# Building a nanobody interface around a helical tyrosine

A tyrosine on one helix dominates this site on an ArnR1-like winged helix-turn-helix domain-containing protein from an unclassified Methanothrix. Its ring offers a surface for packing, and its hydroxyl can form hydrogen bonds. The binder is a nanobody, numbered sequentially rather than by an antibody scheme.

Target sequence: MVSNRYTKKIYVHILDACSNGAGKTQIVYECNLNFRAFESHMDNLIRAGLIRVETVDCRSHYFTTDKGREVLSRLNALIEMLSL

Starting nanobody: QVQLQESGGGLVQAGGSLRLSCAASGNTFSIYMMGWYRQAPGKEREFVAGIIFDDIGYADSVKGRFTISRDNAKNTVYLQMNSLKPEDTAVYYCAANDDDTGVWYWGQGTQVTVSS

Modelled complex:
């Protein structure tokens, strides 16, 4: 079972990486993900409305939504307040 | 176990070029991800360029200037760095991910210094 602390850190990294749009390979490396974990994390974020995907020429590009930006902002504020 | 051995770092003038190499040895059968990160003094380590199977990704700051490639027969990845700038000065780390275990392996790092 992945802890809530670990899962929240990964989602913060993904939302930040996708702020200006990013492809799969860039996201996997920027967030230090195993490639197998990528699909699960992205599926969760897309279902929650935090990430949207655009497909151009059979390549997916991932963008943090307005809802995703709000979530990212609140998570970063909490991290700062807790002196992490 | 996988070992990563980097080479090719050094001192270069701005506008110049360097080519980094990273050779993987050991049990490399599940290594489909190899790439480069860098860390400048006082900064967090950042992604530079990487390969997953045949797909390539770059950090925005190096697109158009750096090129990553791989020689599968040698289990080696290369980073061709052109049009180097002083802000590219950093320790460059090779990294690989084992697809079966999820484990990340890191090289010792090689210093790249770009002078004005």
């Amino acid at each position: 079972m992945v802890s809530n602390r670990y899962t929240k850190k990964i989602y913060v990294h993904i939302l930040d990486a996708c702020s200006n749009g990013a492809g799969k390979t860039q996201i996997v490396y920027e967030c230090n993900l195993n490639f197998r974990a990528f699909e699960s994390h992205m599926d969760n974020l897309i279902r929650a409305g935090l990430i949207r995907v655009e497909t151009v020429d059979c390549r997916s590009h991932y963008f943090t939504t307005d809802k995703g930006r709000e979530v990212l902002s609140r998570l970063n504020a909490l991290i700062e307040m807790l002196s992490l | 176990q996988v070992q990563l051995q980097e080479s090719g770092g050094g001192l270069v003038q701005a506008g110049g070029s360097l080519r980094l190499s990273c050779a993987a040895s050991g049990n490399t059968f599940s290594i489909y991800m190899m790439g480069w990160y860098r860390q400048a003094p006082g900064k967090e380590r950042e992604f530079v360029a990487g390969i997953i199977f045949d797909d390539i990704g770059y950090a925005d700051s190096v697109k158009g200037r750096f090129t990553i490639s791989r020689d599968n027969a040698k289990n080696t990845v290369y980073l061709q760095m052109n049009s180097l700038k002083p802000e590219d000065t950093a320790v460059y780390y090779c990294a690989a991910n084992d697809d079966d275990t999820g484990v990340w392996y890191w090289g010792q790092g090689t210093q790249v210094t770009v002078s004005s």

The tyrosine is target Y29. Binder M33, Y37, F47, I52 and W104 surround it, while the backbones of binder M34 and I51 hydrogen-bond to it. Binder D55 and D99 form salt bridges with target R59 and R36, respectively.

All structures and effects on binding described here are computed, not measured. Each round edits the parent sequence, the best design so far, and is judged against it.

## Round 1: I52L, I56S and Y58F

With I52L, I56S and Y58F, all in CDR2, the design is predicted to be a better binder. Binder I52 lies against target T25, V28 and Y29, whereas leucine, branching farther from the backbone, reaches target K24, T25 and F35. Binder F53 also gains contact with that phenylalanine.

Binder positions 56 and 58, previously marginal, now make backbone hydrogen bonds to target R59 and Q26, respectively. The broader footprint may explain the gain, though no edit can be credited alone. All three are carried forward.

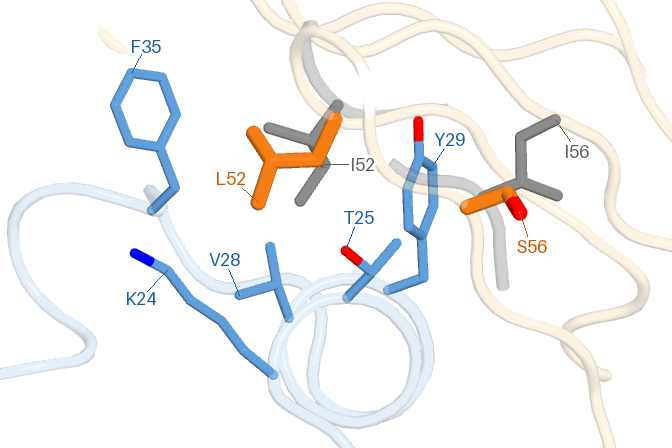
I52L and I56S, with old side chains in gray and new in orange, beside target K24, T25, V28, Y29 and F35 in blue. The close-ups each come from a single predicted structure, whose polar contacts are dashed; the description keeps to bonds found in a majority of the models.

## Round 2: G50N, A59V and G102Y

G50N, A59V and G102Y greatly weaken predicted affinity, and no reliable binding arrangement emerges. In the parent sequence, G50 grazes target T25 and Y29, A59 target Q26 and E30, and G102 target N34. Every replacement is larger, so light contact may not mean spare room. The edits are dropped.

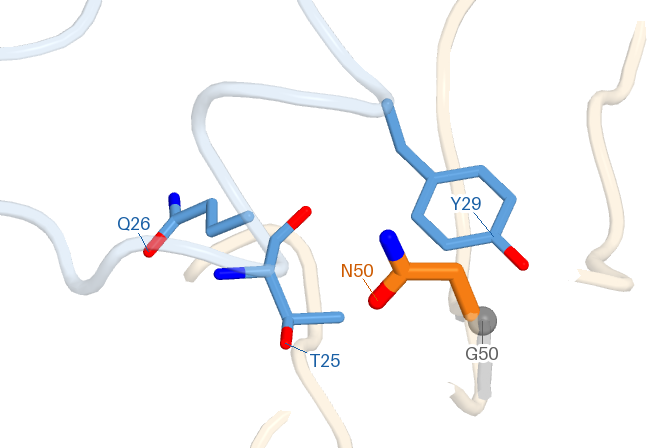
G50N, superimposed on the parent's pose, near target T25, Q26 and Y29.

## Round 3: G35A and I51T

With G35A and I51T, the nanobody is expected to bind more tightly. In CDR1, alanine's methyl group turns a glancing contact with target Y29 into packing. In CDR2, the smaller, more polar threonine keeps the backbone hydrogen bond to the same tyrosine.

Binder Y37 loses its packing and hydrogen bond with target Y29, so these appear dispensable. The methyl plausibly fills a small gap, but its effect cannot be separated from that of I51T. Both edits join the parent sequence.

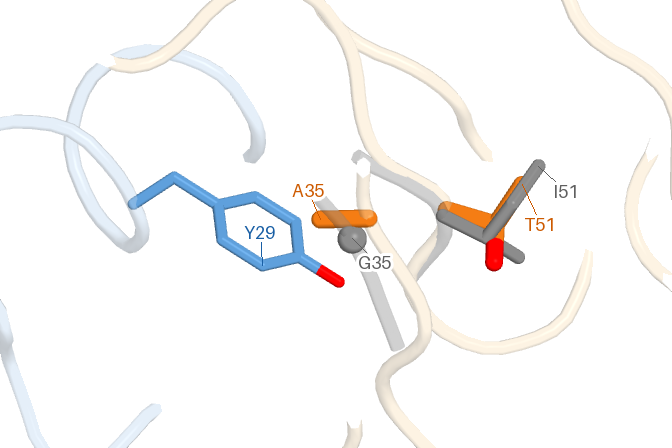
I51T and G35A around target Y29.

## Round 4: G50T, L52Q and W104I

G50T, L52Q and W104I give what is predicted to be a far worse binder, with no credible complex. Threonine may crowd target T25 and Y29, glutamine puts a polar amide where leucine meets target F35, and isoleucine removes the broad CDR3 ring resting on target Y29. None is kept.

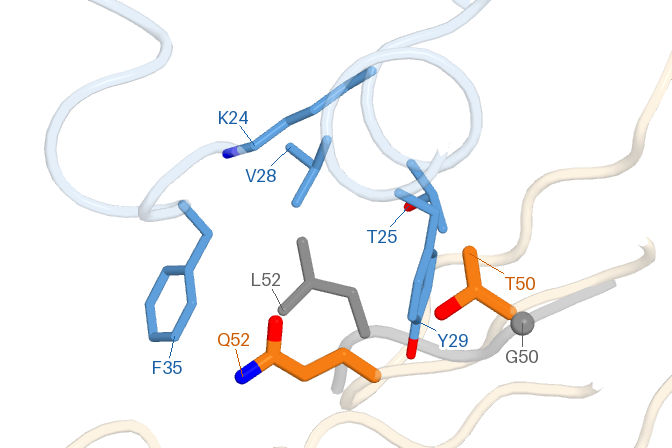
L52Q and G50T, overlaid on the parent's pose, near target T25, Y29 and F35.

## Round 5: M33V, D99F and W104Q

M33V, D99F and W104Q sharply reduce computed affinity and are discarded. Binder M33 and W104 normally cover target Y29, while binder D99 touches target F35 and pairs with R36. The variant's placement is uncertain, but losing both nonpolar cover and a complementary charge is a plausible cause.

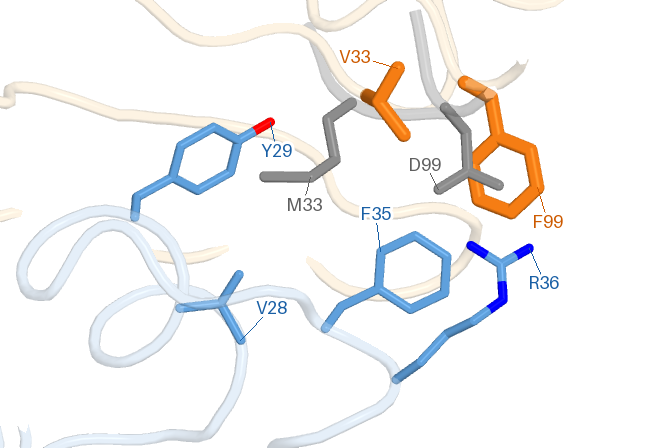
D99F and M33V, placed on the parent's pose, near target Y29, F35 and R36.

## Round 6: T51N, F53Y and A59Q

With T51N, F53Y and A59Q, modelled binding is much looser, and the parent sequence stands. Asparagine might disturb the backbone that bonds to target Y29, tyrosine adds a hydroxyl near target F35, and glutamine adds bulk by target Q26 and E30. Without a dependable structure, these remain possibilities.

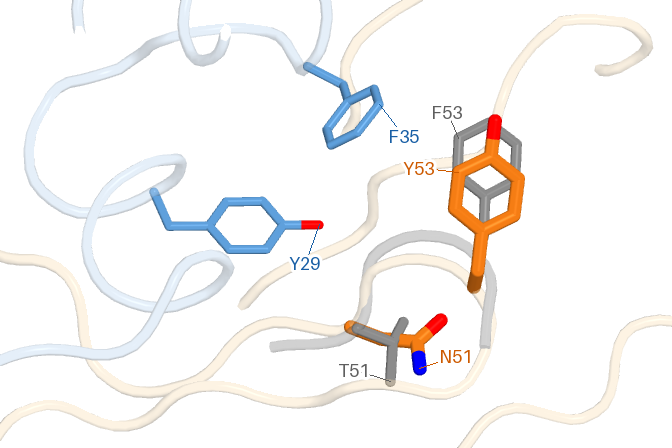
T51N and F53Y with target Y29 and F35.

## Round 7: G50W and T51I

G50W with T51I is predicted to make a far worse binder, one that cannot be placed reliably. Isoleucine at binder position 51 supports the backbone bond to target Y29 in earlier designs, so suspicion falls on tryptophan crowding target T25 and Y29. Neither edit is retained.

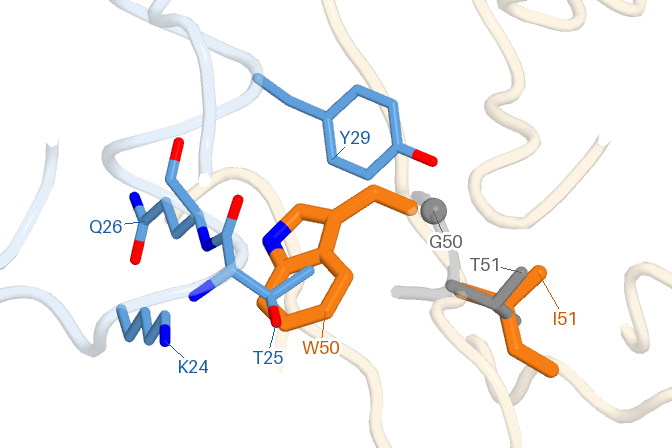
G50W and T51I, superimposed on the parent's pose, near target T25, Q26 and Y29.

## Round 8: L52Y and W104T

L52Y and W104T weaken predicted affinity and are set aside. Binder Y52 still meets target F35 but gives up T25, and binder T104 has no lasting contact where tryptophan covered target Y29. Binder F53 and D99 also stop packing against target F35. Thinner coverage of both target rings probably accounts for the decline.

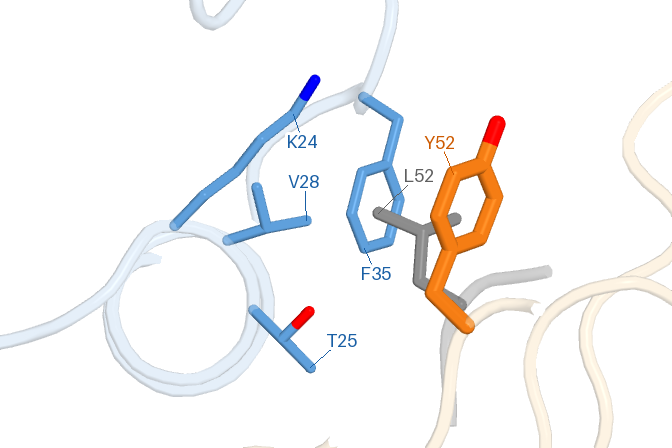
L52Y beside target K24, T25, V28 and F35.

## Round 9: Y32S and A35R

With Y32S and A35R, both in CDR1, the nanobody is expected to bind far more loosely, and no convincing complex forms. Serine removes a ring that only brushes target F35 and R36. Arginine seems the likelier problem, putting a long, charged chain where a methyl meets target Y29. Both are dropped.

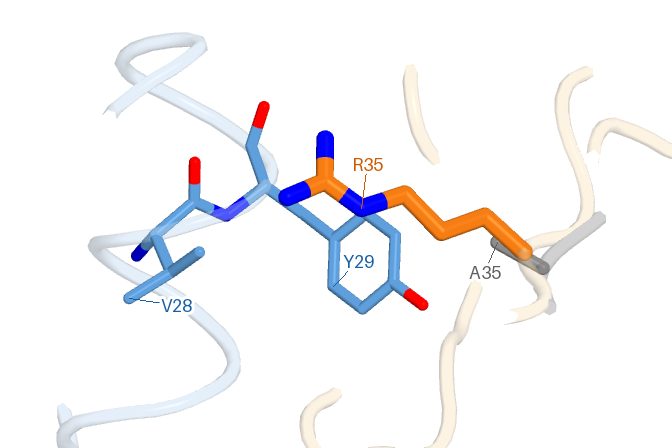
A35R, overlaid on the parent's pose, near target V28 and Y29.

## Round 10: T51E, G57F and D99E

T51E, G57F and D99E yield a much worse predicted binder of uncertain orientation. The edits add charge where the binder backbone meets target Y29, introduce a ring near target T25 and Q26, and lengthen the acid paired with target R36. Any could contribute, and the parent sequence is unchanged.

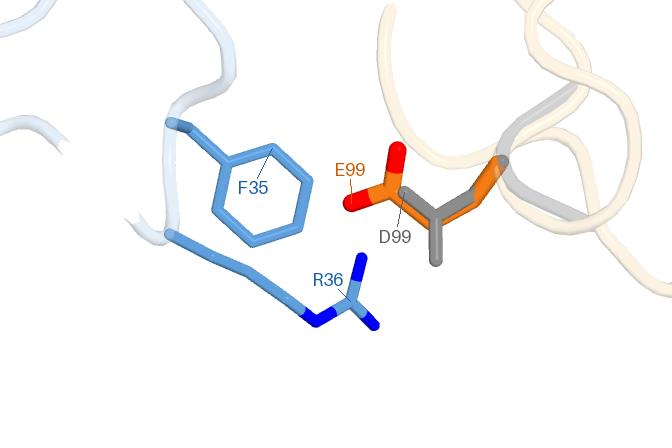
D99E, placed on the parent's pose, near target F35 and R36.

## Round 11: M33F, A35T and D55P

M33F, A35T and D55P severely weaken computed affinity, leaving no trustworthy geometry. The first two enlarge side chains already touching target Y29. Proline removes the aspartate that hydrogen-bonds to target T25 and pairs with R59, and may also distort CDR2. None is adopted.

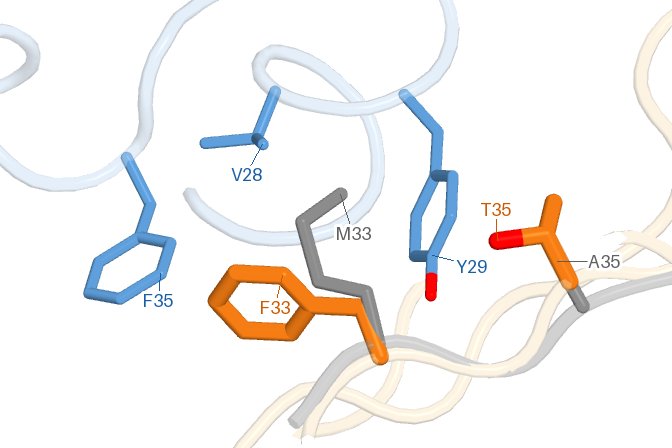
M33F and A35T, superimposed on the parent's pose, near target V28, Y29 and F35.

## Round 12: F53Y and G57L

With F53Y and G57L, predicted binding is much looser, so neither is kept. Binder Y53 stays against target F35, and binder L57 now packs against target Q26 and Y29. Binder M33 and N97 gain contact with target N34, as does binder L52 with target K24.

However, binder F47 loses target Q26 and E30, and binder M33 leaves target F35. The new contacts may come at the expense of better ones.

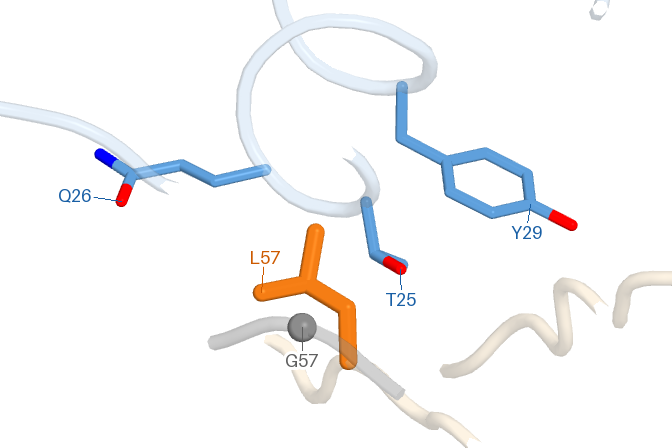
G57L beside target T25, Q26 and Y29.

## Round 13: M33F, G50P and S56A

M33F, G50P and S56A are predicted to make a far worse binder, without a settled position on the target. A rigid ring may fit against target Y29 and F35 less well than flexible methionine, while proline constrains the nearby binder backbone. Binder S56 only skims target T25 in the parent sequence, which stays in place.

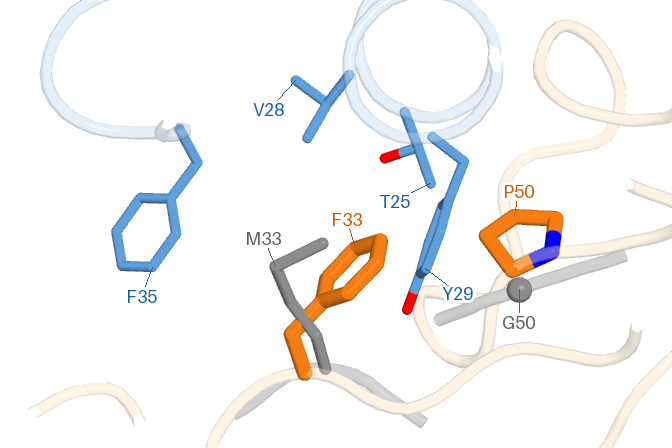
M33F and G50P, overlaid on the parent's pose, near target T25, Y29 and F35.

## Round 14: L52M and A59G

L52M and A59G greatly lower expected affinity and are discarded. Methionine keeps target T25 and F35 and adds K24 and V28, while glycine, like alanine, hardly engages target Q26 and E30. Binder Y37 regains target Y29, and binder M33 trades target F35 for N34. These contacts do not readily explain so large a loss.

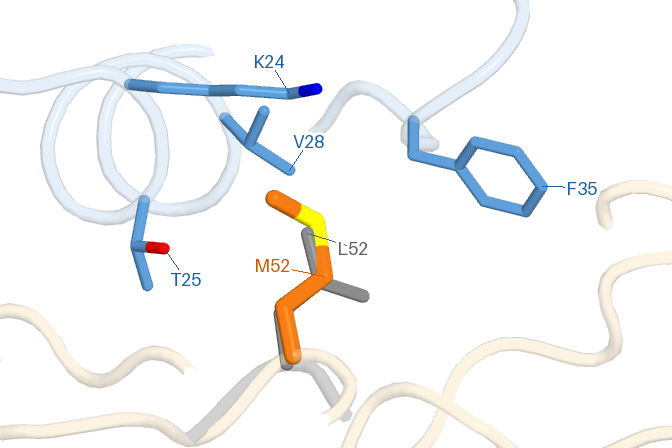
L52M among target K24, T25, V28 and F35.

## Round 15: Y32L, G57L and D99E

With Y32L, G57L and D99E, the nanobody is modelled to bind more loosely, and the parent sequence stands. Binder L32 gains packing against target F35, and binder L57 against target T25, Q26 and Y29. Binder E99 touches target N34 and F35 and hydrogen-bonds to the target backbone at F35 and R36, but the salt bridge is gone.

As in round 12, binder F47 loses target Q26 and E30, and binder M33 loses target F35. The shared G57L edit may cause this rearrangement.

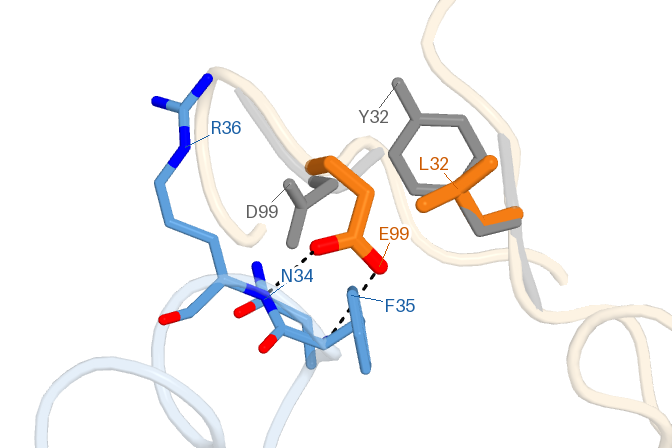
D99E and Y32L near target N34, F35 and R36, with the parent laid onto the variant's pose.

## Round 16: A35I, G50L and T51V

A35I, G50L and T51V produce a far worse predicted binder, with no reliable complex. Valine keeps threonine's shape but lacks its hydroxyl, while isoleucine and leucine replace tiny residues beside target Y29. Overfilling that space is the likely explanation, and the edits are dropped.

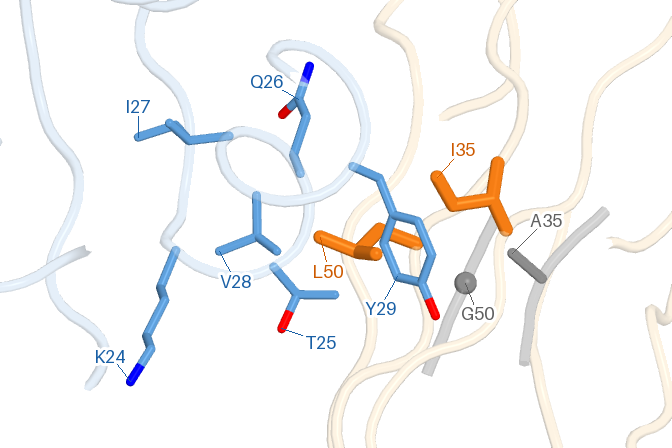
G50L and A35I, placed on the parent's pose, near target K24 through Y29.

## What this target wants from a binder

The best design carries G35A, I51T, I52L, I56S and Y58F, from rounds 1 and 3. It is predicted to bind far better than the start, with a confidently modelled interface.

Final nanobody: QVQLQESGGGLVQAGGSLRLSCAASGNTFSIYMMAWYRQAPGKEREFVAGTLFDDSGFADSVKGRFTISRDNAKNTVYLQMNSLKPEDTAVYYCAANDDDTGVWYWGQGTQVTVSS

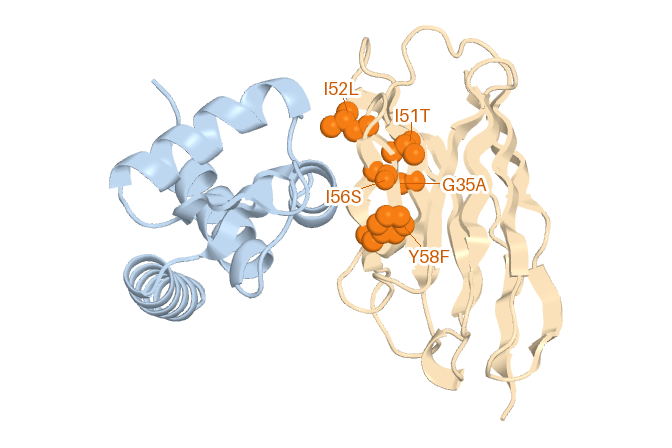
The final complex, with the target pale blue, the binder pale orange and side chains that differ from the start as orange spheres.

The predictions favor a close-fitting enclosure for target Y29, lined by binder M33, A35, F47 and W104, with backbone hydrogen bonds from binder M34 and T51. Small residues appear important here. Every variant that replaces binder G50, or goes beyond alanine at binder position 35, fares far worse, although always alongside other edits.

Around target F35, they favor the nonpolar side chains of binder M33, L52 and F53. Short acids complete the fit, with binder D55 engaging target T25 and R59, and binder D99 pairing with target R36. Target Q26 takes hydrogen bonds from the binder's F58 backbone and framework residues D60 and K63.

The predictions argue against bulk at binder positions 35, 50 and 57, against shrinking binder W104, and against replacing binder D55 or D99. They favor preserving the fit around the target's tyrosine and phenylalanine over simply adding contacts.